# Minibinder mutations against an Aphanomyces methyltransferase small domain-containing protein

Target sequence: MAHNVVAEENAERKCEWRVTVDGVVLTQNFFGAAVNATGGALWDSSLVLWESLQCRRWHGQHVLELGSGVGFLAVKLAIQGAQVVATDGDADAMHLLRDNLKRNQVASQVRTAFLPWGDDAALQAAFPSTNGPPKFDHVVGADLIYNPDFHSPLVSTLRAVCSDTTVVHLSYRIRHEEKEADFLEGLQQHFDIVSLLEVNGTSIALVELKGKPRCS

Starting binder, 66 residues: MSMSERISEFLNFIEEYLKFFEDEESVEKLKEVQEELKGKSDDEQIDLAEEFIKKNAPPDLVVVPQ

Structure prediction before any mutation:
């Protein structure tokens, strides 16, 4: 992998580091997220998820990203022509996200919204609608389940933003196998697991979900 | 949340990754850094933490090249 790091004169702000990955230029701030400590850094789970998604046809697709952090996936999807809503539950991470979207000249293609998981008020603020739930073709998210305290809120948010035609694409590093299995079991109450695999040569799992049809 | 608390939370998360990869040497270095942070100014704490991350970050963190 060839990547270039550009140090700007303002990069001397001590906690901000710039990285270029596959043409995406991101400022990281390792200490810039208060709620989720990882939200200011770029993690390889995002890169692995993108590699699994990059050959799909994204032009014109409506995509929600959960836990966008520094915004790598949002930038890649926007470049591919998707209509992206990029979200994070940390207000400081949202500032960094918006700056990174502007830096990559996709700010006009990506709407950002503050979305702490399991927060109905935040959900209504982000997606006000009198016509029912939001209509996304895809929901994506990398490294969303490292903190088990957020598993139930995350499931609640997924249920609220997905229709029965929405495809959910998640990646995560395998860290606490029992807790991750419990998370997936909870998801299966509301979603079908279409695919679940561990990426060879990594500890990263990819999971694809589709909402269950409503029962009458 | 203070800068000291933000640094501590990030380093605690890094420690868990290093333990997962069984990198005991880096975990010991991290403990030494966390002791050294005590009583330092915010700028000094940032310098120490960034130096540790540059040299000892887990492979899943995409860091800036040195």
């Amino acid at each position: 992998m060839a990547h270039n790091v550009v140090a700007e004169e303002n990069a001397e702000r001590k906690c901000e580091w710039r990285v270029t990955v596959d043409g995406v230029v991101l400022t990281q701030n390792f200490f810039g997220a208060a709620v989720n400590a990882t939200g200011g850094a770029l993690w390889d789970s995002s890169l692995v998820l993108w590699e699994s998604l990059q050959c799909r046809r994204w032009h014109g697709q409506h995509v929600l990203e959960l836990g966008s952090g520094v915004g790598f996936l949002a930038v890649k999807l926007a470049i591919q022509g998707a209509q992206v809503v990029a979200t994070d539950g940390d207000a400081d991470a949202m500032h960094l996200l918006r700056d990174n979207l502007k830096r990559n000249q996709v700010a006009s293609q990506v709407r950002t919204a503050f979305l702490p998981w399991g927060d109905d008020a935040a959900l209504q603020a982000a997606f006000p609608s009198t016509n029912g739930p939001p209509k996304f073709d895809h929901v994506v998210g990398a490294d969303l389940i490292y903190n088990p305290d957020f598993h139930s809120p995350l499931v609640s948010t997924l249920r609220a933003v997905c229709s029965d035609t929405t495809v959910v694409h998640l990646s995560y590093r395998i860290r606490h196998e029992e807790k991750e299995a419990d998370f997936l079991e909870g998801l299966q109450q509301h979603f079908d697991i279409v695919s679940l695999l561990e990426v060879n040569g990594t500890s990263i799992a990819l999971v694809e979900l589709k909402g269950k049809p409503r029962c009458s | 949340m203070s800068m000291s608390e933000r640094i501590s939370e990030f380093l605690n998360f890094i420690e868990e990754y290093l333990k997962f990869f069984e990198d005991e040497e880096s975990v010991e270095k991290l403990k030494e850094v966390q002791e050294e942070l005590k009583g330092k100014s915010d700028d000094e704490q940032i310098d120490l933490a960034e130096e540790f991350i540059k040299k000892n970050a887990p492979p899943d963190l995409v860091v800036v090249p040195q």

The site on this Aphanomyces protein includes the aromatic residues W17, F30, F31 and W43, along with charged K14, D44, R173 and R175. The binder meets it with helix 1, helix 3 and a C-terminal loop. All structures and binding effects here are computed, and none has been tested experimentally. Each mutant is compared with the current lead, initially the starting binder.

## L61Q and V64L

In the binder's terminal loop, L61 rests on target F30 and W43, and V64 on target V5 and R18. Per the model, binding after these mutations moves sharply downward, and both are discarded.

The mutant cannot be placed reliably on the target. Polar glutamine may suit the aromatic patch poorly, but the two mutations' effects cannot be separated.

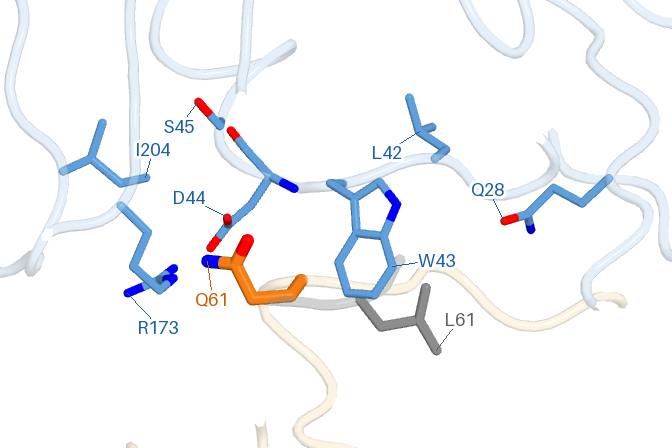
L61Q laid onto the starting pose, with the old side chain gray, the new one orange and target residues, including L42, W43 and D44, blue. The close-ups each come from a single predicted structure, whose polar contacts are dashed; a bond that most other predictions lack is treated as absent in the text.

## E9K and E50L

Binder E9, in helix 1, grazes target A37. E50, in helix 3, contacts and hydrogen-bonds to target W17 and the C15 backbone. Against the current lead, predicted binding is much stronger, and both mutations are carried forward.

K9 hydrogen-bonds to the backbone of target A34 and V35, while L50 lies against target W17 and F31. Lysine can donate to backbone carbonyls, and leucine avoids placing a charge among aromatics. Either could account for the gain.

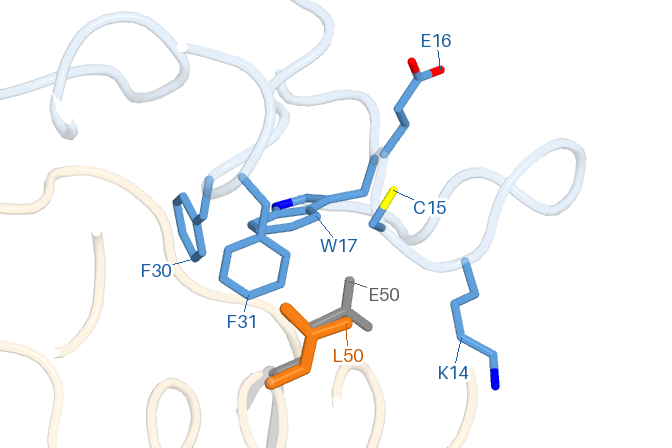
E50L with target C15, W17, F30 and F31.

## V63G

Binder V63, in the terminal loop, touches target V5, A7 and V19 and makes a backbone hydrogen bond with Q28. The predicted consequence of glycine is improved binding, and this mutant becomes the current lead.

G63 keeps only the hydrogen bond, while binder F20 gains target R173 and I174, and binder I53 gains W17. Glycine's flexibility may let the binder settle better.

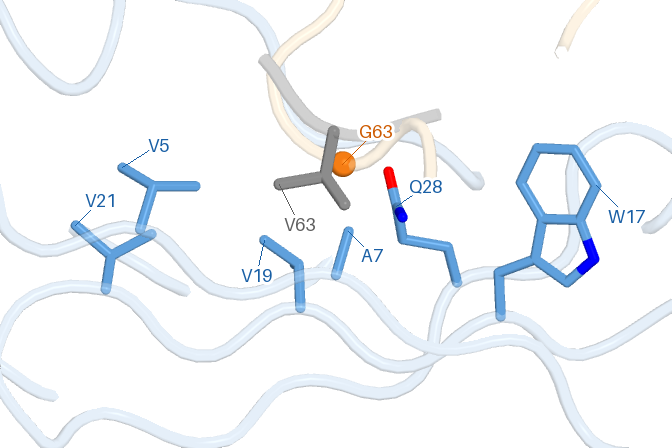
V63G with target V5, A7, V19 and Q28.

## V64R

Binder V64 now only brushes target A7 and W17. With arginine, the modelled interface is likely far worse than the current lead's, so valine stays.

R64 skims A7 and finds no salt bridge, and binder Y17 loses its packing against target R175. A long, charged side chain may be hard to accommodate here.

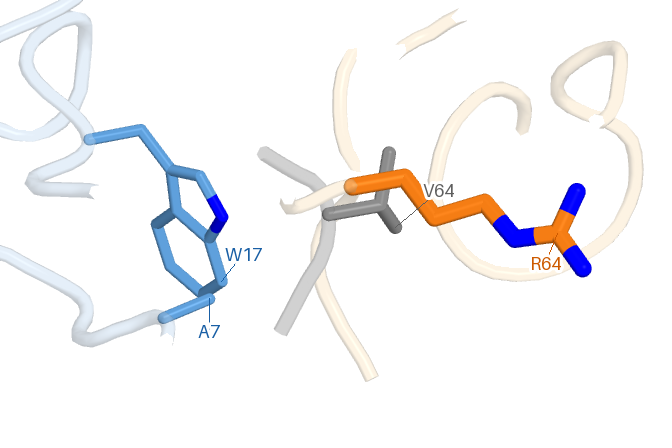
V64R with target A7 and W17.

## V64W

Tryptophan replaces the same valine, with its light contact to target A7 and W17. After V64W, the binder is predicted to bind far more loosely, and the mutation is dropped.

W64 does lie against target W17 and F30, but binder Y17 loses packing with target W43 and R175, and F20 with R173. Fitting the bulky ring may displace helix 1.

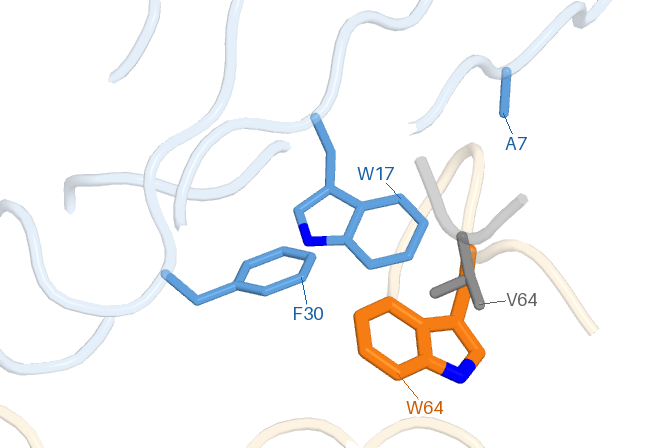
V64W with target A7, W17 and F30.

## L61P

Binder L61 holds the terminal loop against target F30 and W43. Given proline here, computed binding drops steeply, and leucine is retained.

P61 touches the same two rings, yet binder Y17 loses target W43, and F20 loses target R173 and S203. Proline probably fills the space less well and constrains a backbone whose neighbors hydrogen-bond to the target.

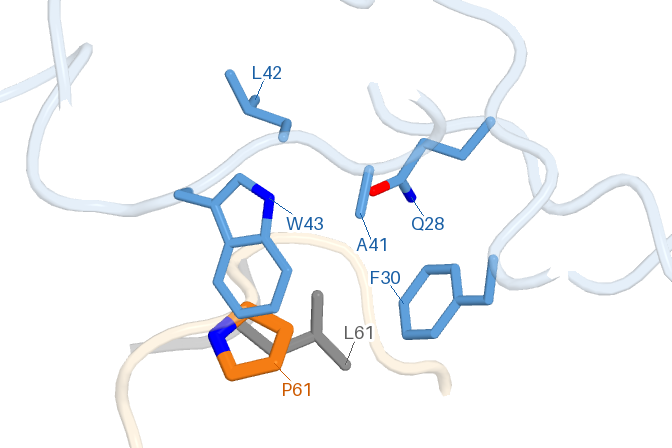
L61P with target F30, L42 and W43.

## D60S

Binder loop residue D60 touches target W43, forms a salt bridge with R173 and shares a backbone hydrogen bond with D44, bringing two negative charges close. Per the model, binding after D60S moves upward, making this the current lead.

S60 keeps just the backbone bond, and binder Y17 now packs against target R173. Relief of the repulsion plausibly outweighs the lost salt bridge.

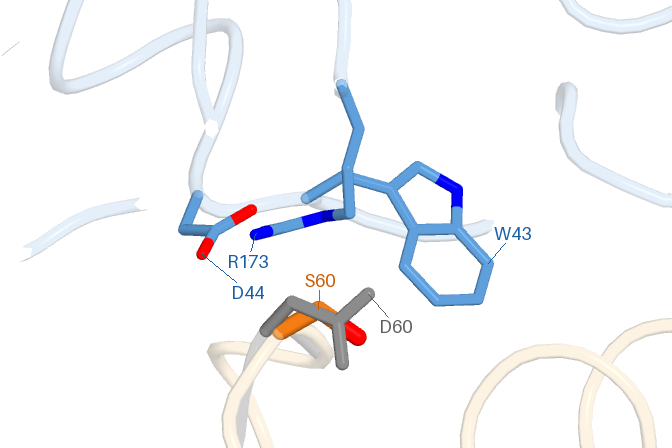
D60S with target W43, D44 and R173.

## S60A

Binder S60 meets the target only through its backbone bond with D44. S60A versus the current lead is predicted to be equivalent, so serine stays.

A60 makes the same bond. The hydroxyl appears dispensable, supporting the idea that removing aspartate is what matters.

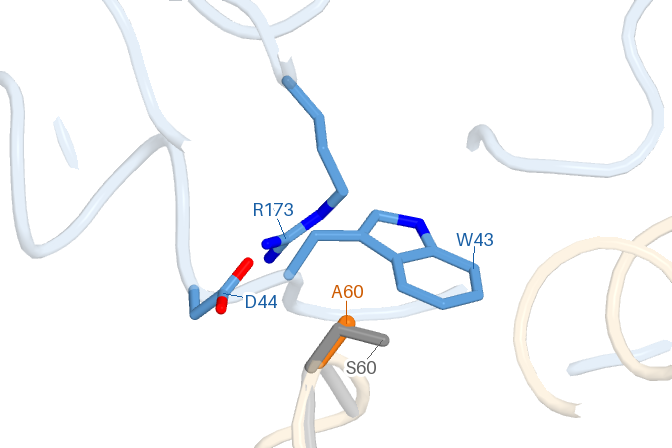
S60A with target W43, D44 and R173.

## K54R

Binder K54, in helix 3, forms a salt bridge with target E9. With arginine in its place, predicted binding holds, and the current lead is unchanged.

R54 preserves the bridge and adds contact with target W17. Either positive side chain seems adequate.

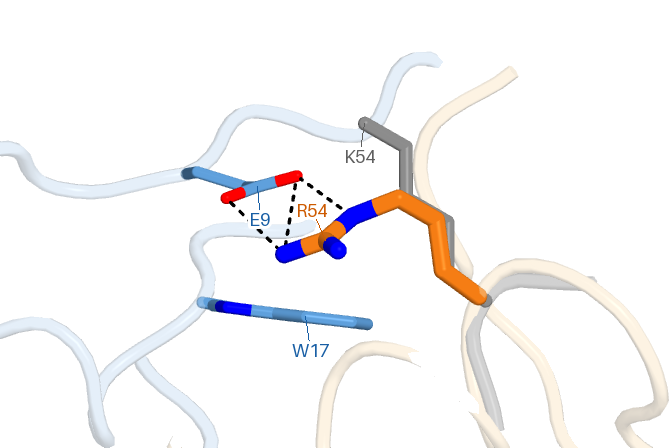
K54R with target E9 and W17.

## V64I

Binder V64, at the fringe of target A7 and W17, grows by one carbon. The modelled interface is likely about equal to the current lead's, and valine remains.

I64 reaches target W17 and F30, as tryptophan does, without the penalty. This suggests that a modest, beta-branched side chain matters more than these extra contacts.

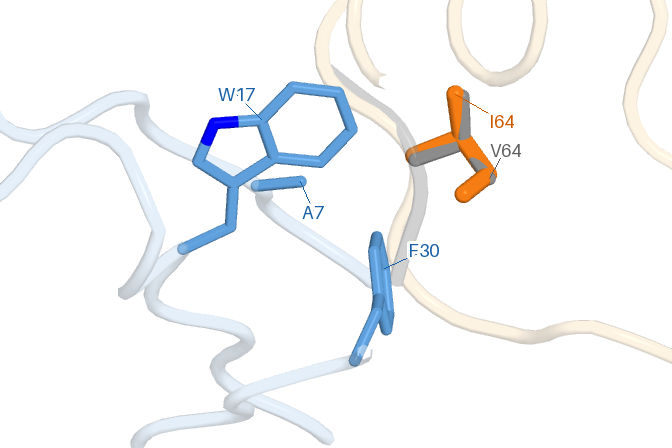
V64I with target A7, W17 and F30.

## D43W

Binder D43, in helix 3, engages target K14 through a salt bridge and a backbone hydrogen bond. After D43W, the binder is expected to bind much as before, and the mutation is not kept.

The new tryptophan lies against K14, while binder I46 loses that contact. Packing along the lysine may roughly offset the lost interactions.

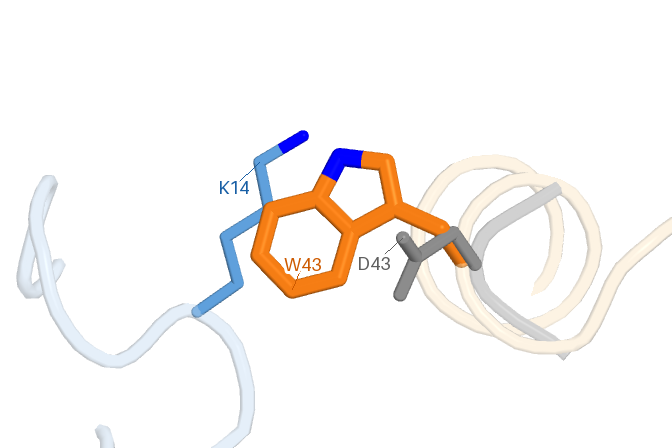
Binder D43W with target K14.

## L50M and V62Y

Binder L50 contacts target W17, F30 and F31. In the loop, V62 sits among target V5, L42, W43, D44 and L47, pairing backbones with L42. Given both mutations, predicted binding drops, and neither is kept.

M50 adds target C15. Y62 retains L42 and L47 and gains a backbone hydrogen bond with Q28, but loses V5, W43 and D44. Tyrosine may be too large for this space, though methionine could also contribute.

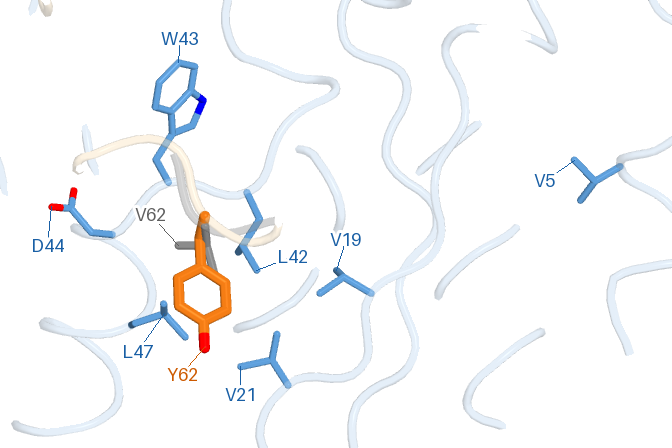
V62Y with target V5, L42, W43, D44 and L47.

## F10L and Y17E

In helix 1, binder F10 touches target F30, F31, A41 and W43. Binder Y17 rests against target W43, R173 and R175, hydrogen-bonding to the last. Per the model, binding moves neither up nor down appreciably, and the current lead stands.

L10 keeps only F30 and F31, while E17 forms salt bridges with both arginines. Charge pairing may compensate for reduced packing, but neither mutation is tested alone.

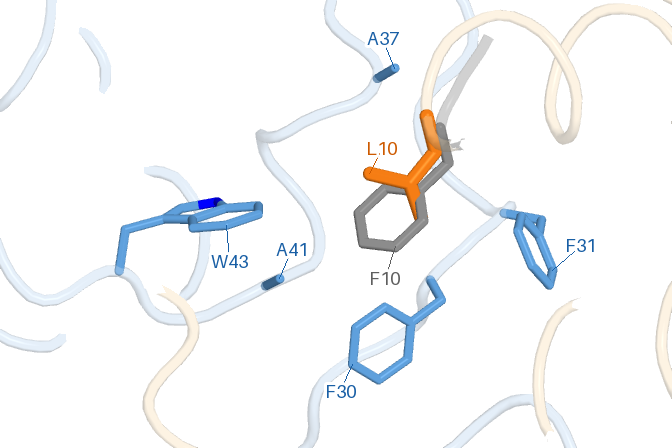
F10L with target F30, F31, A41 and W43.

## A57P

Binder A57, in the loop after helix 3, has no persistent target contact. Here the computed consequence is worse binding, so alanine stays.

P57 has none either, so direct contacts do not explain the result. Proline may reshape the loop and shift the binder, consistent with the lost salt bridge between binder E16 and target R175.

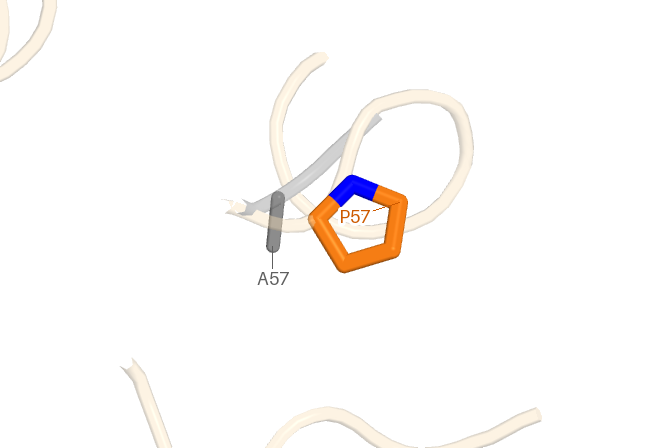
A57P, with no target residue near enough to draw.

## P65Y

Near the binder's C-terminus, P65 sits against target A7, E8, E9 and W17. With tyrosine, the modelled interface is likely worse than the current lead's, and proline is retained.

Y65 makes no lasting contact, and binder D43 and L50 lose their links to target K14 and W17, respectively. Proline's compact, rigid ring probably helps seat the tail.

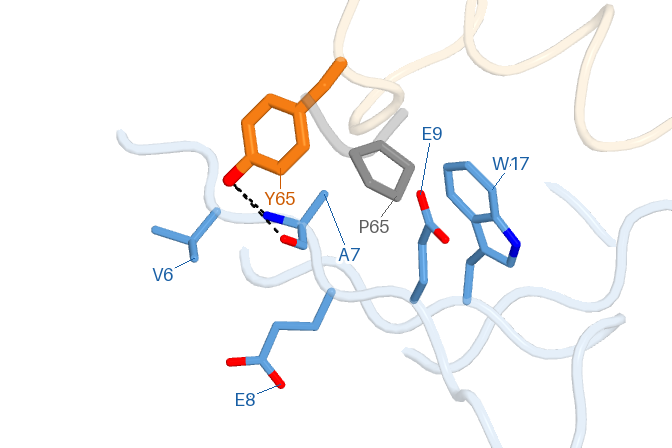
P65Y with target A7, E8, E9 and W17.

## E9K, E50L, D60S and V63G together

The best design overall carries these four mutations and has a confidently modelled interface, with predicted binding far better than the start.

Final sequence: MSMSERISKFLNFIEEYLKFFEDEESVEKLKEVQEELKGKSDDEQIDLALEFIKKNAPPSLVGVPQ

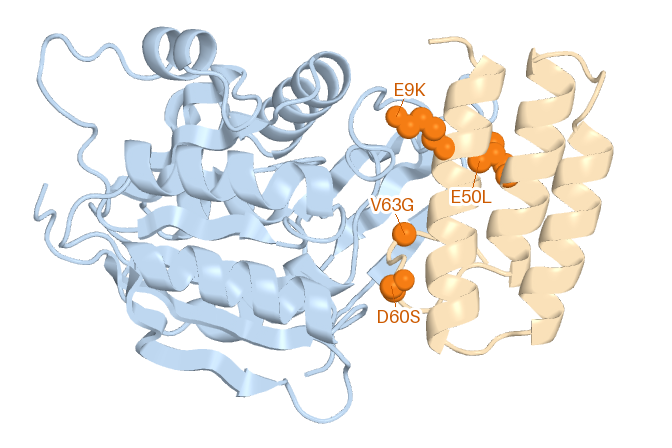
The final complex, with the target pale blue, the binder pale orange and side chains that differ from the start as orange spheres.

## What the predictions favor

The predictions favor hydrophobic cover for target W17, F30, F31 and W43, supplied by binder F10, F13, L50, I53 and L61. Around it sit complementary charges: binder R6 with target D92, E16 with R175, D43 and D47 with K14, and lysine or arginine at 54 with target E9. Binder K9 and L50 are favored as a pair. Tryptophan at binder position 43 is tolerated, as is L10 together with E17.

In the binder's terminal loop, the predictions favor backbone hydrogen bonds with target Q28, L42 and D44, and mostly compact side chains: serine or alanine at 60, leucine at 61, probably valine at 62, glycine at 63, valine or isoleucine at 64 and proline at 65. They disfavor an acid beside target D44, proline at binder 57 or 61, arginine or tryptophan at 64, and tyrosine at 65. An added local contact appears to be worth little if it unsettles the rest of the interface.